The starting design was a 117-residue nanobody that sat against strands and loops of its target, a bulb-type lectin domain-containing protein from Percomorphaceae, using all three CDRs and part of its framework. Every structure and binding outcome described here is a prediction from a modeled interface, not a measurement.

Target sequence: MSKSFISTNQELRRGDSLVSNNGDCKAVFQDDGNFVLYMLIPVSKWIPVWASNTVGPNPYRLILQADTNLVIYDKTYNPVWASGNYDPKGGHQRMRLTLTDDAKLQVEDDAKPIWCNGCRL

Starting nanobody: QVQLVESGGGLVQAGDSLRLSCAASGRTSGTLFMGWFRQAPGKERERVASIILRVGVTDYADSVKGRFTISRDNAKRTLYLQMNTLKPEDTAVYYCAAKDSRRREYWGQGTQVTVSS

The two are predicted to dock like this:
Amino acid sequence: MSKSFISTNQELRRGDSLVSNNGDCKAVFQDDGNFVLYMLIPVSKWIPVWASNTVGPNPYRLILQADTNLVIYDKTYNPVWASGNYDPKGGHQRMRLTLTDDAKLQVEDDAKPIWCNGCRL
Amino acid sequence: QVQLVESGGGLVQAGDSLRLSCAASGRTSGTLFMGWFRQAPGKERERVASIILRVGVTDYADSVKGRFTISRDNAKRTLYLQMNTLKPEDTAVYYCAAKDSRRREYWGQGTQVTVSS
């Protein structure tokens, strides 16, 4: 069974995905390096609704970091994309990156949303 | 629970424009998706244009990109499809569809668009 979230310091790699609880949304770290959120629409078609726009050979892992940042890195830990949230003190251990049934991809810090994929908090 | 009624179809000449409307009624507050689909004789129903209502993200079939525009008037609960530079290959029955948070799909009865050369 696929998960709808990852927690602090967990990662997604190429081929990994999140699936919303109702099964209508998926966020896929694609083999082409892009991280794409899809929604299932009528006629059983998946359409993209958001993307990191990181197509290329370098993007390798997506990490939800304890400094609250969501970051895609290459294999040598150079950042190629980031959500841009940042607490330099770090230490945030109760975080999730969650994919909701209504096509929201959000970072939560102790259950409080702090970033969303272009949506209102 | 959602009812969809299309209007605005008709017979037009190649190069013309046409605007389709889809009026939504009923319990529309849980709707996540709205879109236009079409089916030509002997072909499968295909997605033409779609909008994800929470974020306003639109998506188009490659064959209509740059010519068709989907939009929504939230106050009137009406979805539009502006079809410009129509071609004979756009001839089809056009359907409005919606999907809610409970995975329920709703379809209109369709409106015929015929584009003559």

With each chain numbered sequentially, binder F33, F37, R47, E105 and W107 gathered around target I41, P42 and V43. In CDR2, I52, V57 and D59 covered target M39, I47 and V49, while R54 reached the target's D102 to K104 stretch. CDR1's L32 lay against target M39 and D102, and CDR3's K99 and R103 formed salt bridges with target D24.

Round 1 tested D59K+R103Y: a far worse predicted binder than the starting design. Binder D59 had rested on target I47, while R103 had paired with target D24 and hydrogen-bonded to the N22 backbone. Tyrosine cannot supply that positive charge, but the variant could not be placed reliably, and neither change can be blamed alone.

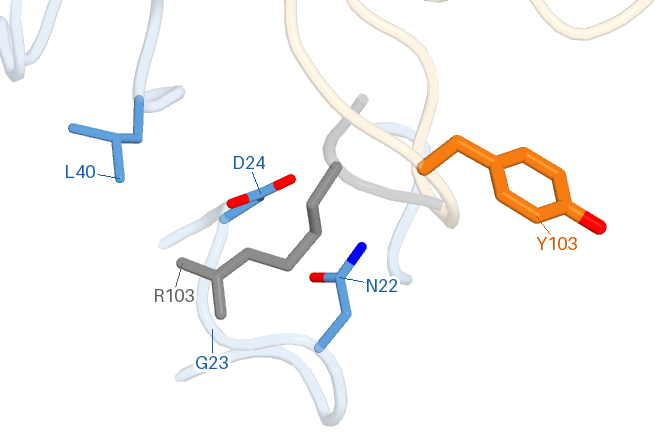
R103Y laid onto the starting pose, with the old side chain gray, the new one orange and target N22, G23, D24 and L40 blue. These views use one predicted model apiece and draw its polar contacts as dashes; the description keeps to bonds found in a majority of the models.

By the model's reckoning, the K99R variant of round 2 was a much weaker binder than the starting design. Arginine kept the hydrogen bond to the target L40 backbone and the contact with P42, but lost the salt bridge to D24. Binder F37 and W107 also lost contacts. Lysine's geometry evidently mattered beyond its charge.

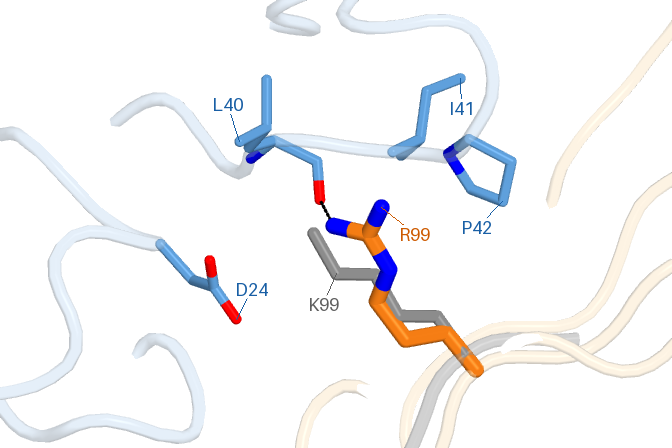
K99R beside target D24, L40, I41 and P42.

Round 3 brought S50W into CDR2, and the nanobody was predicted to bind far less readily. Serine had only grazed target I47, whereas tryptophan pressed against I41. Binder F37, V57 and D59 lost target I41, V49 and I47, respectively, suggesting that the large ring crowded out existing contacts.

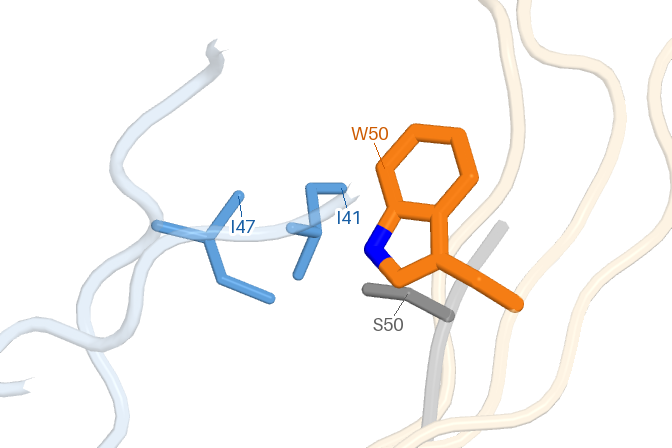
S50W with target I41 and I47.

When L32A was introduced in round 4, predicted binding improved, and this variant became the current lead. Alanine gave up leucine's contact with target M39 but stayed against D102. Binder R54 gained a salt bridge to target D102, although binder I52 lost target I47 and V49. A smaller side chain may have let the nanobody settle more comfortably against the target's acidic loop.

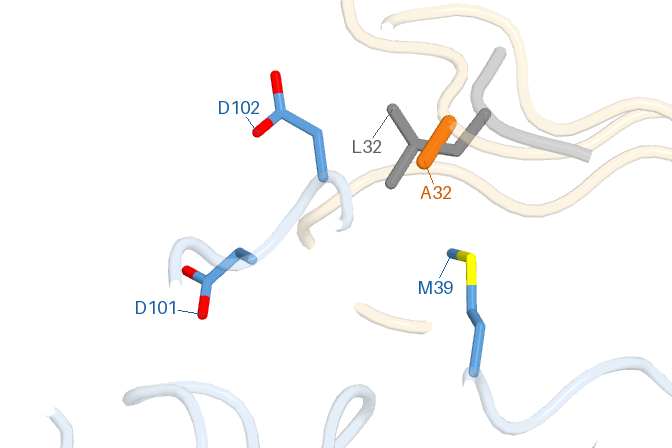
L32A near target M39, D101 and D102.

For the T31V variant of round 5, modeled binding probably persisted unchanged, and the change was not kept. Neither threonine nor the similarly sized valine made lasting contact with the target from this CDR1 position, consistent with the hydroxyl being dispensable.

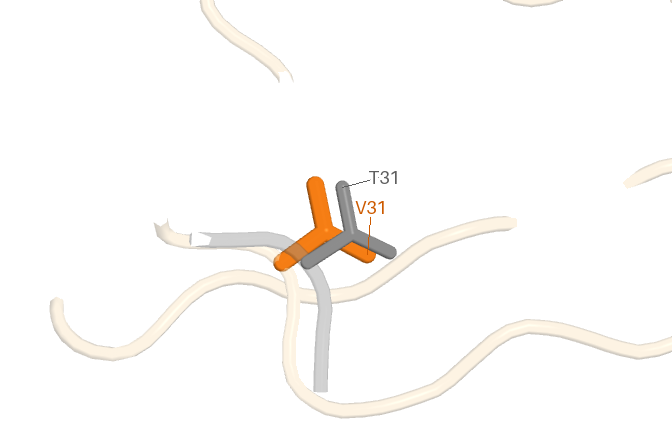
T31V, with no target residue close enough to draw.

Round 6 tried S50D: a worse predicted binder than the current lead. Aspartate, like serine, only brushed target I47. Binder F33 and I52 gained contacts, but R47, V57 and D59 lost theirs with target K45, V49 and I47. A carboxylate is probably costly beside this hydrophobic surface; taken with S50W, the result suggested a need for something small and neutral.

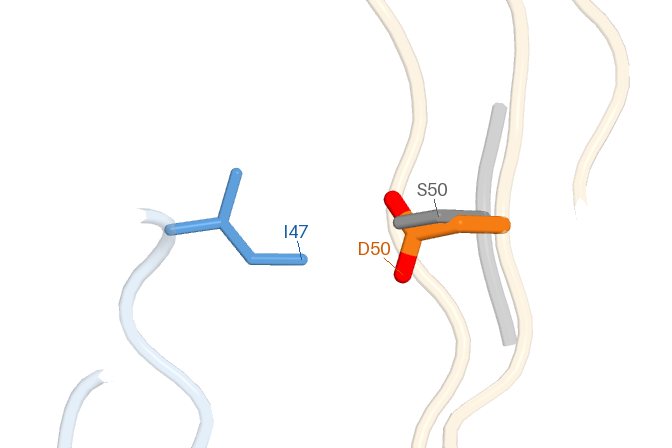
S50D next to target I47.

In round 7, the model judged the S101T variant a stronger binder than the current lead, and the change was carried forward with L32A. This CDR3 residue retained its backbone hydrogen bond to target N22 and now also touched D101 and D102. Threonine's extra methyl group plausibly filled a small gap beside that loop.

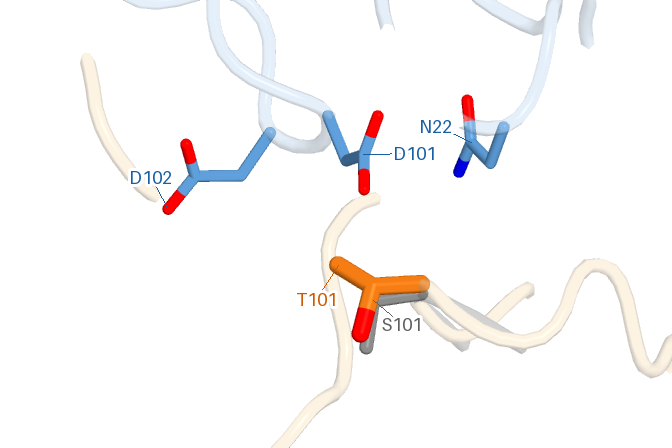
S101T among target N22, D101 and D102.

Round 8 applied the reversion A32L, and the nanobody was expected to bind much less readily. Leucine regained target M39 and still met D102, but binder T101 lost target D101 and binder V55 lost target C119. This supported the idea that bulk at position 32 held other parts of the interface apart.

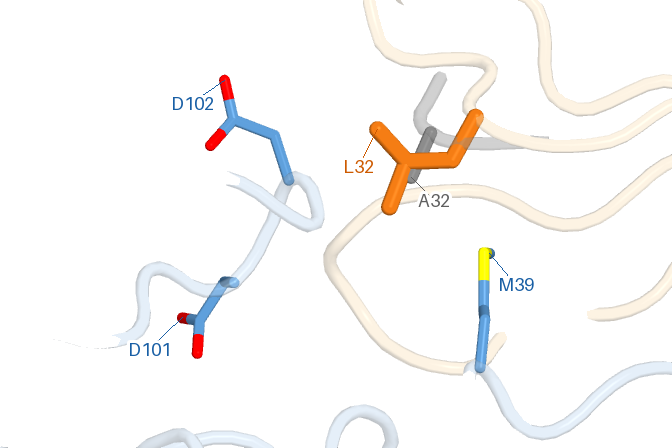
A32L near target M39, D101 and D102.

When R103I was introduced into the current lead in round 9, computed binding declined. Isoleucine still lay against target N22 and D24, but made neither the hydrogen bond to the N22 backbone nor the salt bridge to D24. Binder W107 also lost target V43. Nonpolar contact apparently could not replace those polar interactions.

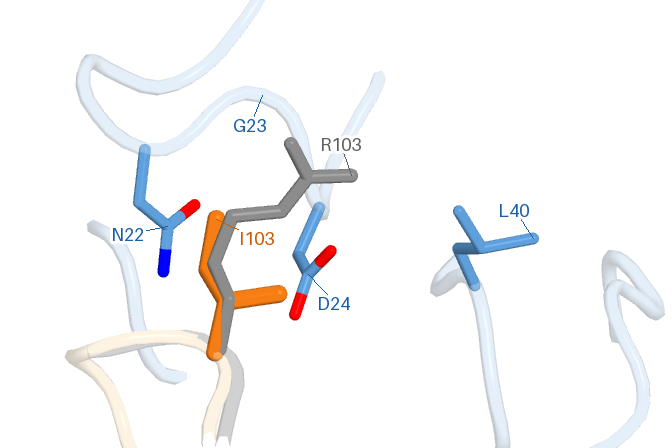
R103I beside target N22, G23, D24 and L40.

For the R54E+R103K variant of round 10, modeled binding probably improved, and both changes joined the current lead. Binder R54 had formed a salt bridge with target D102 while lying near the like-charged K104. Glutamate touched both residues but lost the bridge, and its like-charged neighbor was now D102. Binder K103 preserved the hydrogen bond to the target N22 backbone and the salt bridge to D24. Relief of repulsion from target K104, or a better fit of lysine, could explain the gain, but neither change was tested alone.

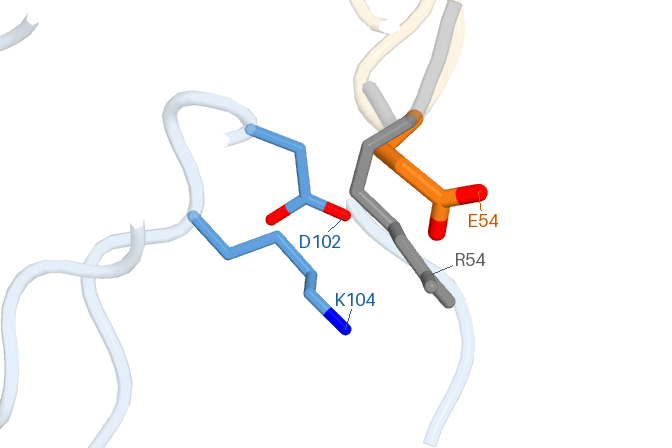
R54E with target D102 and K104.

Round 11 made E105F in CDR3: a far worse binder in the model. Both side chains leaned on target P42, so the ring gained no new partner. Meanwhile binder K99 lost target P42, and binder R47 and D59 lost target K45 and I47. The ring may have disturbed the fit around the target's proline loop.

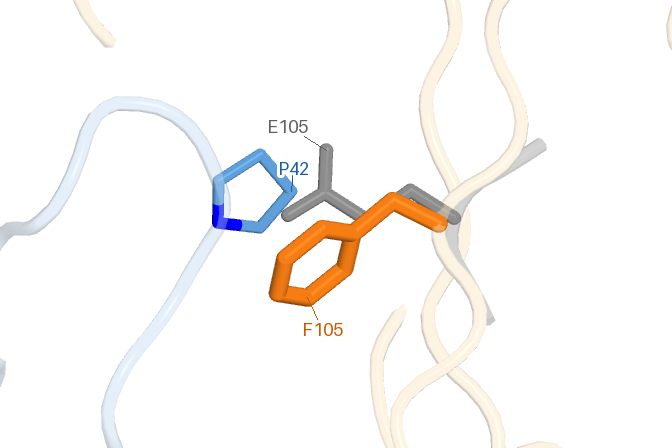
E105F next to target P42.

By the model's estimate, the V55S variant of round 12 was a weaker binder than the current lead. This CDR2 valine had rested against target C119, whereas serine found no steady partner, and binder E54 traded its contact with target D102 for C119. The small hydrophobic contact appeared worth keeping.

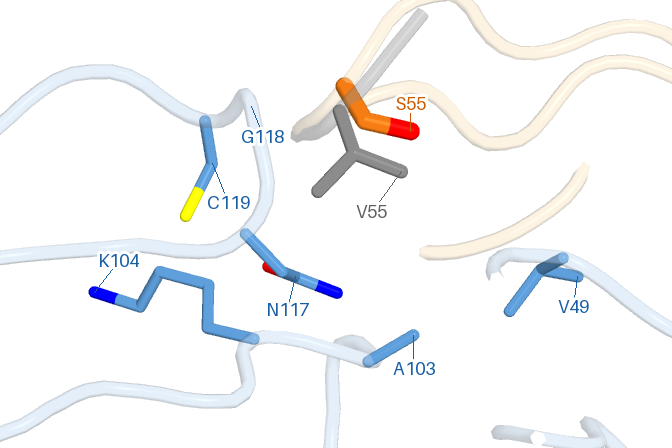
V55S with nearby target residues, including V49, K104 and C119.

Round 13 placed F33Y in CDR1, and the nanobody was predicted to bind about as before. Tyrosine kept phenylalanine's contacts with target I41 and P42 and added M39, without evident benefit. The shared aromatic ring seemed to do the work, and the current lead retained phenylalanine.

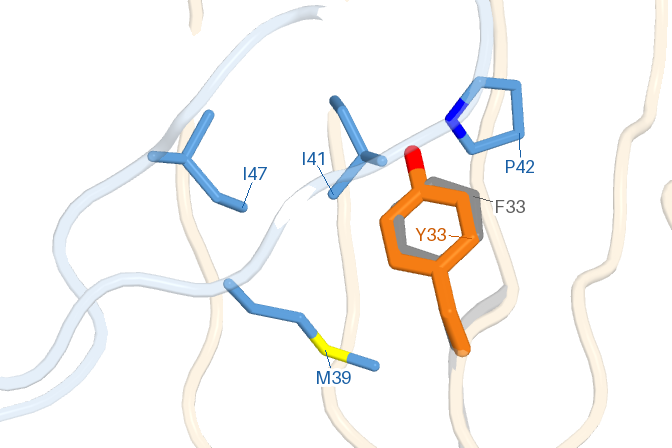
F33Y among target M39, I41, P42 and I47.

When I52Y was introduced in round 14, predicted binding fell sharply. Tyrosine maintained isoleucine's contacts with target M39 and V49 and also reached I41, while binder R47 shifted from target K45 to I47. The contacts alone did not explain so large a loss, though the ring may have been too bulky for this hydrophobic patch.

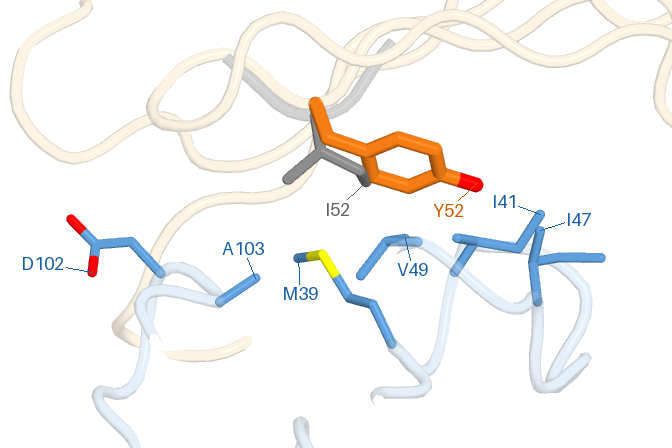
I52Y with surrounding target residues, including M39, I41, I47 and V49.

For the F33V variant of round 15, computed binding probably deteriorated. Valine touched target M39 and I41 but no longer reached P42. Since phenylalanine and tyrosine both reached it and fared alike, an aromatic ring against the proline was the likely missing feature.

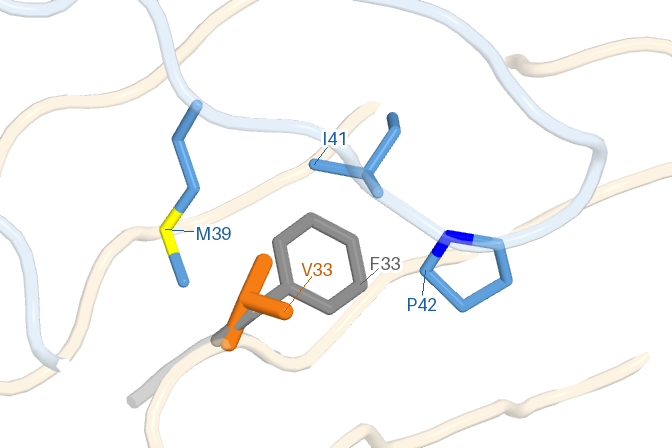
F33V beside target M39, I41 and P42.

Round 16 tested D100N in CDR3: no appreciable change in predicted binding, and the current lead stood. Aspartate and asparagine each made only glancing contact with target D24, so removing the negative charge presumably relieved little repulsion.

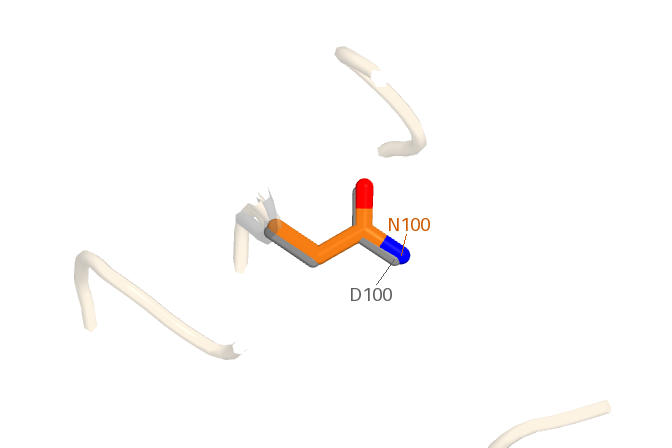
D100N, with no target residue near enough to show.

In round 17, the model rated the D100T variant about as good a binder as the current lead, and it was not adopted. Threonine, like aspartate, scarcely reached target D24, again suggesting that this side chain contributed little to the interface.

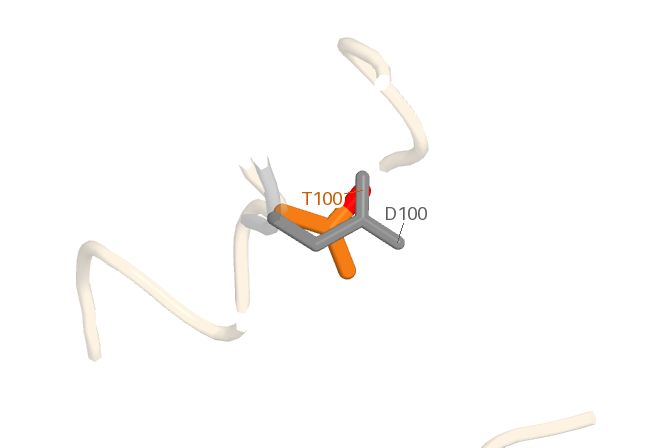
D100T, with no target residue within drawing range.

The best design overall carried L32A+R54E+S101T+R103K. It was predicted to bind far better than the starting design, and its interface was modeled with confidence.

Final nanobody: QVQLVESGGGLVQAGDSLRLSCAASGRTSGTAFMGWFRQAPGKERERVASIILEVGVTDYADSVKGRFTISRDNAKRTLYLQMNTLKPEDTAVYYCAAKDTRKREYWGQGTQVTVSS

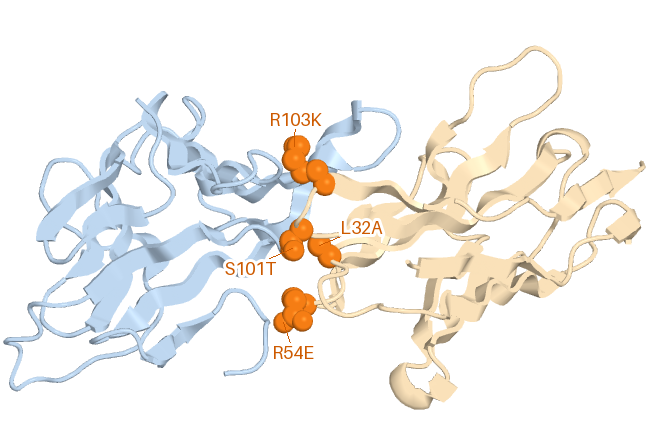
The final complex, with the target pale blue, the binder pale orange and side chains that differ from the start as orange spheres.

Taken together, the predictions favor a binder that surrounds target I41, P42 and V43 with aromatic residues: phenylalanine or tyrosine at binder position 33, alongside framework F37 and W107, which were never varied. They favor aliphatic side chains in CDR2, with I52 against target M39 and V49, and V55 against target C119. Target D24 calls for positive partners that also hydrogen-bond to the nearby backbone, namely lysine at binder position 99 and lysine or arginine at 103. Beside target D101 and D102, the preferred binder residues are alanine at 32 and threonine at 101. Glutamate at 54 is supported only in company with K103, while positions 31 and 100 tolerated the changes tried.

The predictions disfavor leucine at binder position 32, large aromatic rings at 50, 52 or 105, an acid at 50, and replacements that give up either salt bridge to target D24. They favor a close fit of modestly sized side chains over added bulk, which often gained a local contact at the expense of others across the interface.